The target is the peptidoglycan-associated lipoprotein of Pseudomonadota: MKNRKYLVASLFIALALAGCASDEAVKPAGDGSGAAPAQTAPADSGAASGSALSDRERQRRAELLAQKRVHFAFDSSTIDDEARAIIEAHSSHLVSNPQLKVTLEGNCDERGTREYNLALGERRAQAVERMMKVLGVAGSRIKTVSYGEEKPLCQEHDESCWRQNRRAEIGY

The starting design is a helical minibinder of 78 residues: MLSEKEAQALYDAVDALIEKYGTGVDWSNPANKKALNKEAWEVFKKVKPVLGKMSPEQQAQVMARRRKLDAILEKAAA

Structure prediction before any mutation:
Amino acid sequence: MKNRKYLVASLFIALALAGCASDEAVKPAGDGSGAAPAQTAPADSGAASGSALSDRERQRRAELLAQKRVHFAFDSSTIDDEARAIIEAHSSHLVSNPQLKVTLEGNCDERGTREYNLALGERRAQAVERMMKVLGVAGSRIKTVSYGEEKPLCQEHDESCWRQNRRAEIGY
Amino acid sequence: MLSEKEAQALYDAVDALIEKYGTGVDWSNPANKKALNKEAWEVFKKVKPVLGKMSPEQQAQVMARRRKLDAILEKAAA
């Protein structure tokens, strides 16, 4: 039940499954900054002095960048806060490294037809793609693909396993 | 196309799980988690092969129920 930030929107937007508009739940991150960006890349030149918060920020960004998967609730392609943090880290990485290209691989658990899950996996990959584009990654650098239910990480028939399979993978 | 009698049986199977597990279950007891997961999987095995035969209205009815059941599964796993 961790959908509080989207309590109002996600419940009512999810009902639009009959309307095929569920993929519009992602808000652009670009209007929320307002802060003068770091004058350069987020690297901190004062790492040795009075920069404990900077060091923790760098470590957090590295931890997020090391995460190559974002997860989804059942029958959903909505990006939650944890997923957003991961996607932001990867988007910043892509912006700072213009030669990199990324492949986004959408995946589902086994509970649906092969055809339905192929489409849902594509929606999951595209939700990540849309957020990366909003964060400044050129669309020509992003490829989406869906494996539907065909590449499971876990094959047991329970929620702990299904949760692992409901994912988009971020591959360089 | 799936008959209405067949579709109703699937709705009833999912509804029975929602009622059985929706309230009053001690999720700290691992036997309850195991029972829910096993019973949910048995119902999904019945639903999966016929999803392609369902009308759009039948699919909506099944999916609404599956979302309620999944909320219970998620609560049990938390």

The site on the target consists mostly of loop residues: Ala73 to Asp75, Glu110 to Thr113, Glu149, His157, Asp158 and Arg166. Helices contribute Tyr116, Glu159, Trp162 and Arg163. Every structure and outcome here is a computer prediction, with nothing measured at the bench.

Each design makes one or more swaps in the current lead and is compared with it. The first lead is the starting design, which has no dependable modelled position on the target.

## Design 1: positions 37, 48 and 73

The binder takes valine in place of Asn37 and arginine in place of Lys48, both on helix 2, and tyrosine in place of Leu73 on helix 3. The modelled interface deteriorates. Neither version docks reliably, so no contact can be blamed, and the starting design remains the lead.

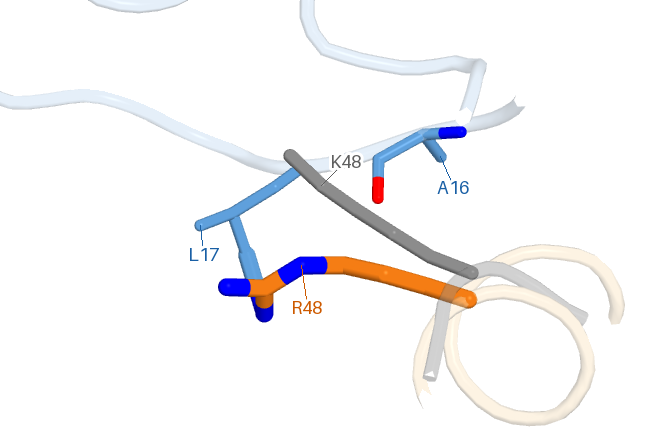
Arginine (orange) in place of Lys48 (gray), with the target's Ala16 and Leu17 (blue) and the old binder overlaid on the new pose. The close-ups each come from a single predicted structure, whose polar contacts are dashed; some don't hold up in repeat predictions, and the text doesn't count them.

## Design 2: position 67

Serine in place of Arg67, on helix 3, is predicted to destabilize the complex and is dropped. A long, positive side chain becomes a short, neutral one, but with both poses uncertain, the cause is unclear.

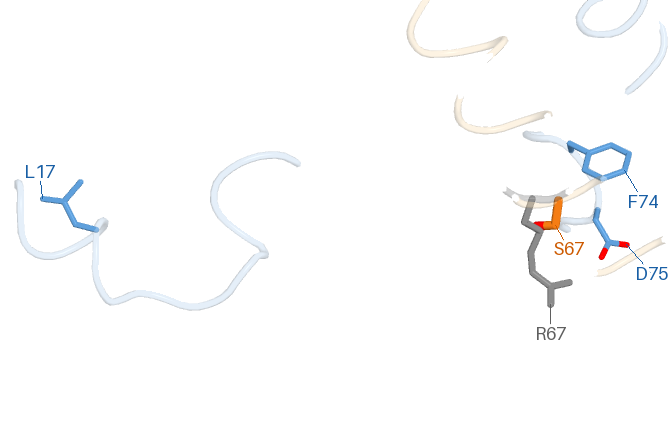
Serine in place of Arg67, with the target's Leu17, Phe74 and Asp75.

## Design 3: position 37

With arginine in place of Asn37, the design is expected to be a weaker binder. The added length and charge bring no settled pose, and asparagine stays.

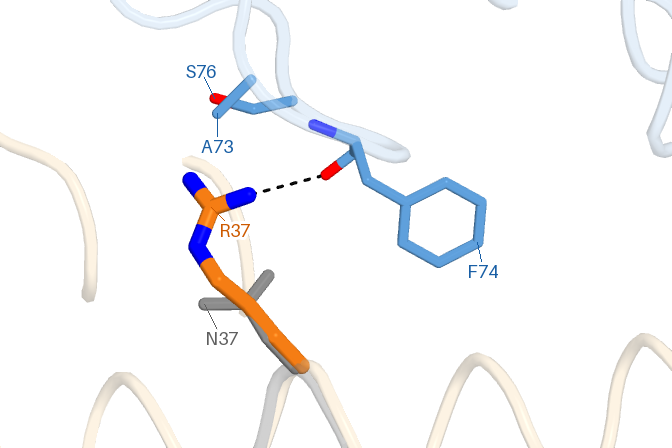
Arginine in place of Asn37, with the target's Ala73, Phe74 and Ser76 and the old binder overlaid on the new pose.

## Design 4: positions 48, 67 and 73

This design combines arginine in place of Lys48, alanine in place of Arg67 and methionine in place of Leu73. The modelled interface deteriorates, and all three are discarded. Docking is still too uncertain to tell their effects apart.

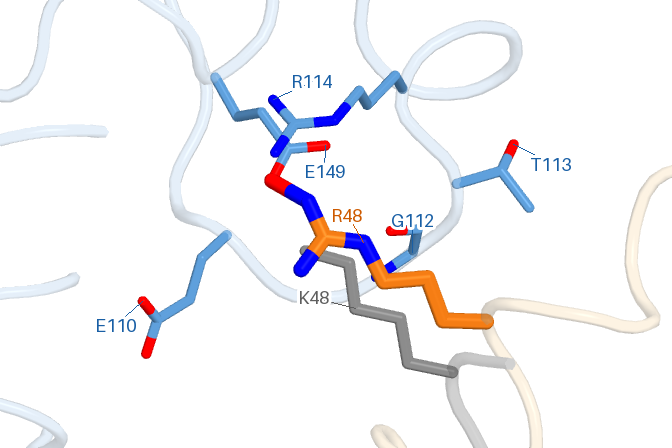
Arginine in place of Lys48, with the target's Glu110, Gly112, Thr113, Arg114 and Glu149.

## Design 5: position 48

Proline in place of Lys48 is predicted to destabilize the complex, so lysine stays. Proline removes a charge and lacks the backbone NH that a helix uses for hydrogen bonding. Either could matter, though there is no trustworthy pose to check.

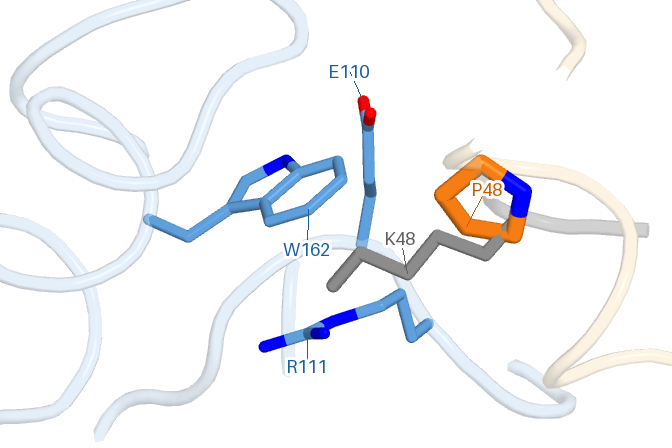
Proline in place of Lys48, with the target's Glu110, Arg111 and Trp162 and the old binder overlaid on the new pose.

## Design 6: position 73

Proline in place of Leu73 is expected to give a weaker binder and is set aside. It may disturb the end of helix 3, but no reliable contacts are available to support that reading.

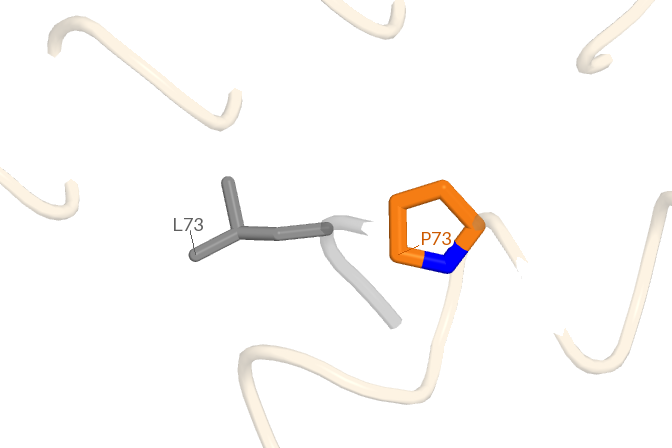
Proline in place of Leu73, with the old binder overlaid on the new pose and no target residue near enough to draw.

## Design 7: positions 48 and 74

With asparagine in place of Lys48 and glutamine in place of Glu74, on helix 3, the modelled interface deteriorates. Each swap exchanges a charge for a neutral amide. The binder's position remains unresolved, and neither is kept.

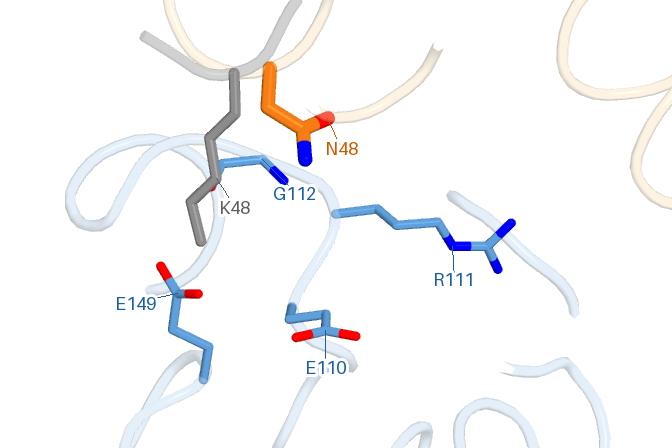
Asparagine in place of Lys48, with the target's Glu110, Arg111, Gly112 and Glu149.

## Design 8: position 77

Lysine in place of Ala77, at the tip of helix 3, is predicted to destabilize the complex. The extra positive charge fails to anchor the binder in the model, and the lead is unchanged.

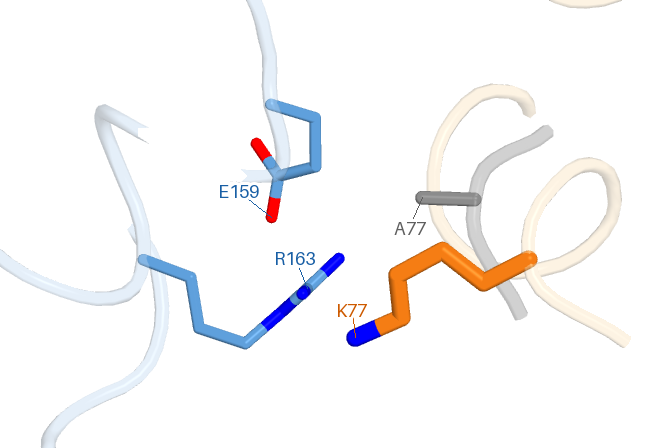
Lysine in place of Ala77, with the target's Glu159 and Arg163.

## Design 9: positions 51 and 73

Tyrosine in place of Leu51, on helix 2, comes with valine in place of Leu73. The result is expected to be a weaker binder and is dropped. One side chain grows and the other shrinks, but the uncertain docking offers no explanation.

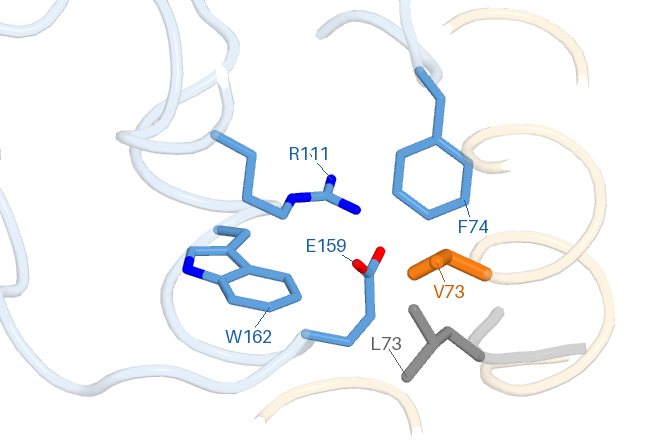
Valine in place of Leu73, with the target's Phe74, Arg111, Glu159 and Trp162.

## Design 10: position 67

Alanine in place of Arg67 is tried alone, and the modelled interface deteriorates. There is again no firm pose. Because alanine suits helices well yet loses as serine does, arginine's reach or charge is probably what is missed, and it stays.

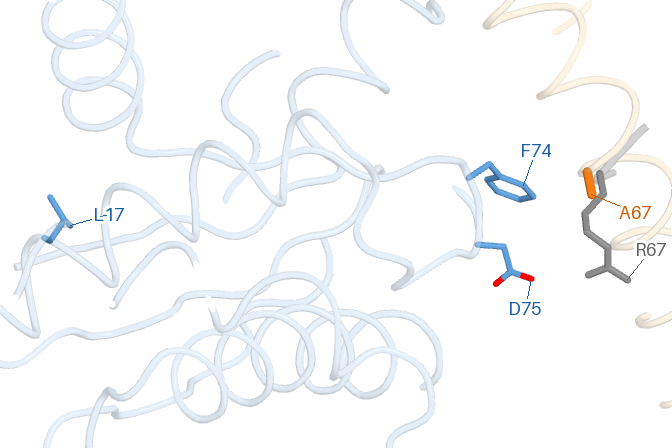
Alanine in place of Arg67, with the target's Leu17, Phe74 and Asp75.

## Design 11: position 37

Isoleucine in place of Asn37 is predicted to destabilize the complex and is not kept. Both a charged and a hydrophobic replacement have now lost on their own, which suggests a preference for the small amide, although no dependable pose shows why.

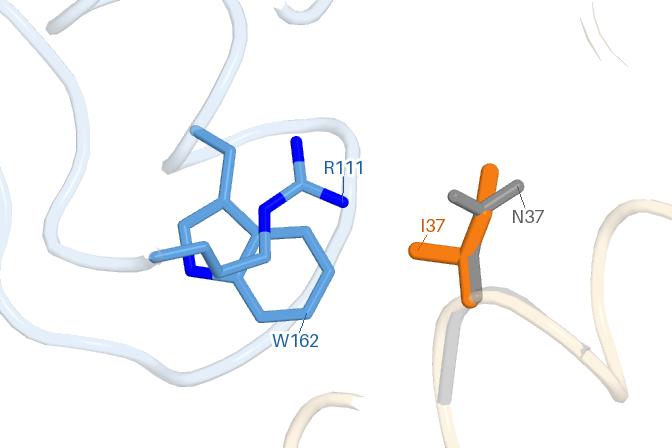
Isoleucine in place of Asn37, with the target's Arg111 and Trp162 and the old binder overlaid on the new pose.

## Design 12: positions 51 and 70

The binder takes methionine in place of Leu51 and serine in place of Asp70, on helix 3. The modelled interface improves greatly, and this design becomes the current lead.

A well-defined pose now appears. Met51 lies against the target's Gly112 and Thr113, and Ser70 against the target's Phe74. Flexible methionine may mould itself to the loop, while serine may spare the cost of burying a negative charge beside an aromatic ring. Neither swap is tested alone, so the credit belongs to the pair.

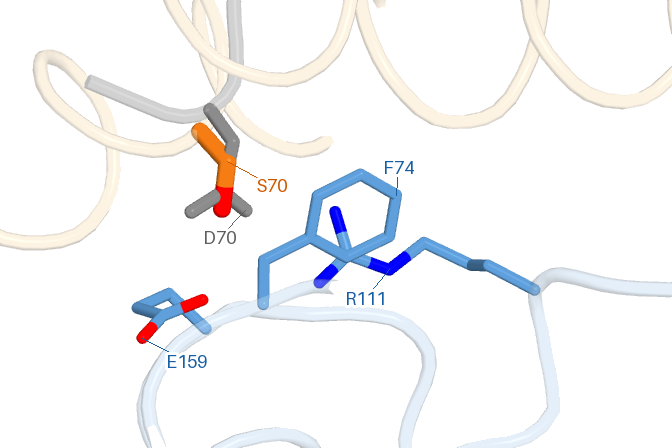
Serine in place of Asp70, with the target's Phe74, Arg111 and Glu159.

## Design 13: positions 48, 66 and 74

Arginine in place of Lys48 is joined on helix 3 by threonine in place of Arg66 and arginine in place of Glu74. This design is expected to be a much weaker binder, and Design 12 stays in front.

In the lead, Lys48 only grazes the target's Gly112. The binder's Arg66 rests on the target's Phe74 and hydrogen-bonds to the backbone of its Arg111, while the binder's Glu74 sits near the like charge of the target's Glu159. Reversing that charge might look helpful, but the target's Arg163 and Arg166 are also in the area. The variant loses its defined pose, and no single swap can be held responsible.

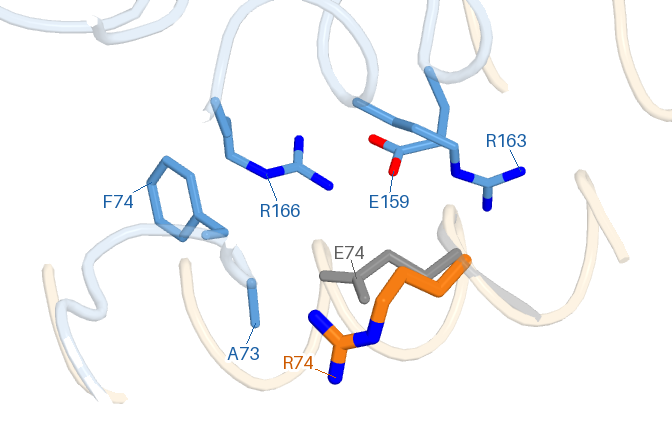
Arginine in place of Glu74, with the target's Ala73, Phe74, Glu159, Arg163 and Arg166 and the variant overlaid on the earlier design's pose.

## Design 14: position 66

Methionine in place of Arg66 is predicted to stabilize the complex, making this the current lead.

Methionine keeps the packing against the target's Phe74 but gives up the hydrogen bond to the backbone of its Arg111. Elsewhere, the binder's Ser70 gains a hydrogen bond to that arginine, and its Met63 meets the target's Tyr116, while its Leu73 loses contact with the target's Trp162. A plausible reading is that a long, neutral side chain covers the aromatic ring without placing a positive charge beside the target's arginine.

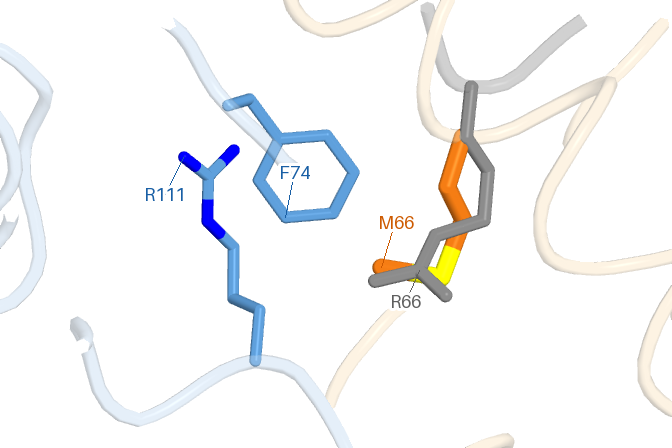
Methionine in place of Arg66, with the target's Phe74 and Arg111.

## Design 15: positions 1, 19 and 62

This design has glycine in place of Met1 at the N-terminus, alanine in place of Glu19 on helix 1 and isoleucine in place of Val62 on helix 3. The modelled interface improves, and all three are carried forward in the new lead.

None of these positions touches the target consistently, before or after, and the binder's Trp41 even loses its packing against the target's Trp162. The contacts do not explain the gain, which may arise indirectly through the binder's own fold.

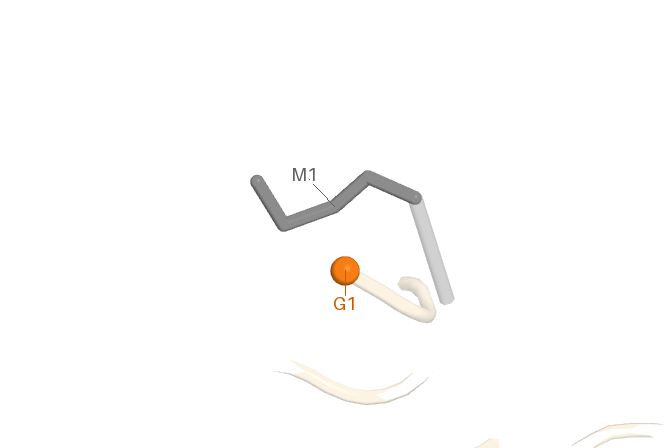
Glycine in place of Met1, with the old binder overlaid on the new pose and no target residue near enough to draw.

## Design 16: positions 15 and 35

With glutamate in place of Asp15 on helix 1 and lysine in place of Ala35 on helix 2, the modelled interface is essentially unchanged. That fits positions with no lasting target contact in either version. Neither swap is adopted.

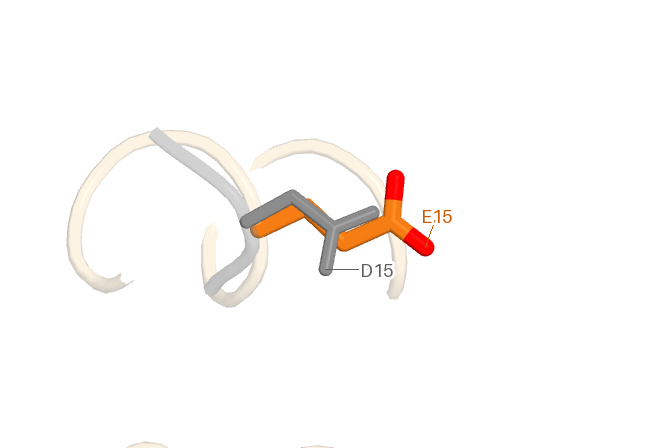
Glutamate in place of Asp15, with no target residue near enough to draw.

## Design 17: positions 48, 60 and 63

Tyrosine in place of Lys48 is combined on helix 3 with leucine in place of Ala60 and aspartate in place of Met63. Together they are predicted to destabilize the complex severely, and they are discarded.

In the current lead, Lys48 forms a salt bridge with the target's Glu149 and hydrogen-bonds to the backbone of its Glu110 and Gly112. Met63 lies against the target's Phe74, Asp75 and Tyr116, while Ala60 makes no regular contact. The variant no longer docks reliably. Tyrosine cannot supply the lysine's charge, and aspartate would bring a negative charge toward the target's Asp75. Both are likely liabilities, though their effects cannot be separated.

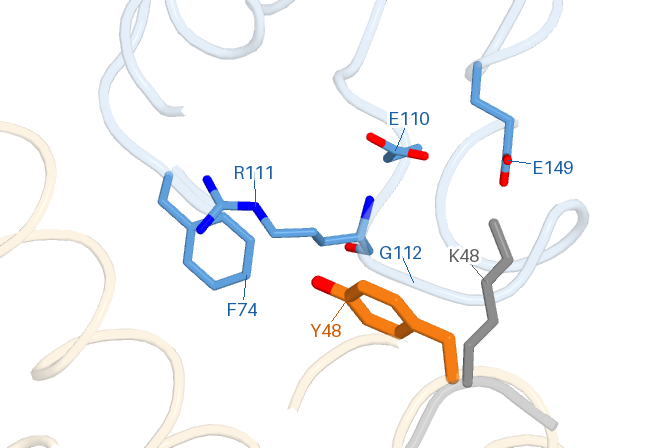
Tyrosine in place of Lys48, with the target's Phe74, Glu110, Arg111, Gly112 and Glu149 and the variant overlaid on the earlier design's pose.

## Design 18: position 74

Aspartate in place of Glu74 is expected to make a weaker binder, so glutamate stays.

The binder's glutamate packs against the target's Ala73, hydrogen-bonds to the backbone of its Phe74 and forms a salt bridge with its Arg166. Aspartate, shorter by a methylene group, loses these contacts and pairs with the target's Arg163 instead, while remaining close to the like charge of the target's Glu159. Reach appears to matter here, since the same charge on a shorter side chain does less well.

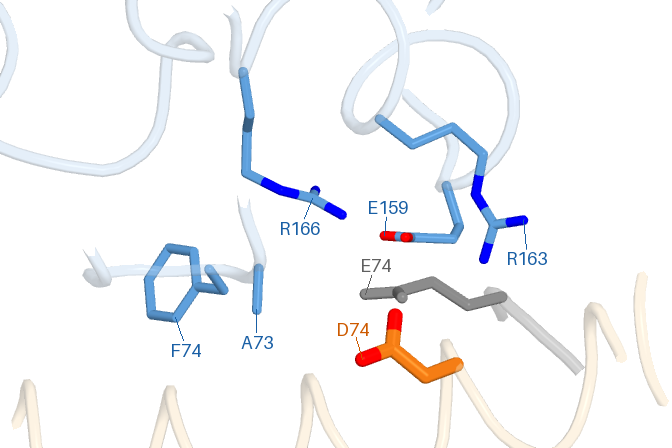
Aspartate in place of Glu74, with the target's Ala73, Phe74, Glu159, Arg163 and Arg166.

## What the target wants

The best design overall is Design 15: GLSEKEAQALYDAVDALIAKYGTGVDWSNPANKKALNKEAWEVFKKVKPVMGKMSPEQQAQIMARMRKLSAILEKAAA

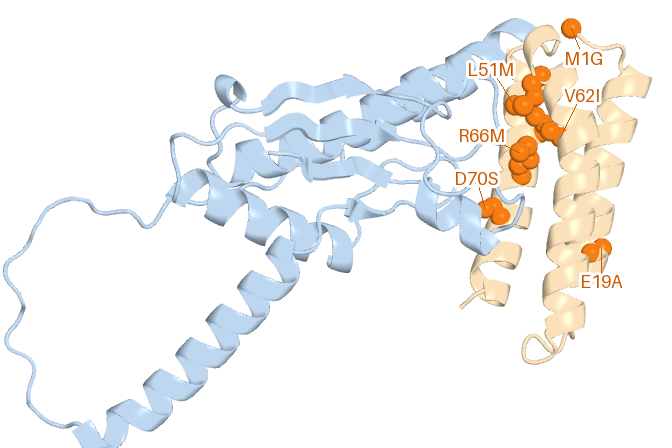
The final complex, with the target pale blue, the binder pale orange and the side chains that differ from the start as orange spheres.

This design carries Gly1, Ala19, Met51, Ile62, Met66 and Ser70. It has a confidently modelled interface, formed by helices 2 and 3, and is expected to be a much stronger binder than the start.

On helix 3, the predictions favor covering the target's Phe74 with flexible, neutral methionines at 63 and 66 and a small serine at 70, which also hydrogen-bonds to the target's Arg111. They favor long charged side chains alongside: Arg67 to pair with the target's Asp75, and Glu74 to reach its Arg166. The binder's Leu73 packs against the target's Glu159 and Trp162 in the final model.

On helix 2, they favor lysine at 48, facing the target's Glu149 and nearby loop backbone, and methionine at 51, against its Gly112. The small amide of Asn37 packs against the target's Asp158 and hydrogen-bonds to the backbone of its Glu159. The binder's Trp41 and Phe44, never swapped, add aromatic packing around the target's Glu110, with its His157 and Arg111 respectively.

The predictions disfavor shortening the binder's side chain at 67 or 74, arginine or isoleucine at 37, and proline at 48 or 73. Every design that replaces Lys48 fares worse, even with arginine, though most carry other swaps too. Charge close to the target's Phe74 also calls for care: the evidence against arginine at 66 comes from a single swap, while that against aspartate at 63 or 70 rests on combined swaps.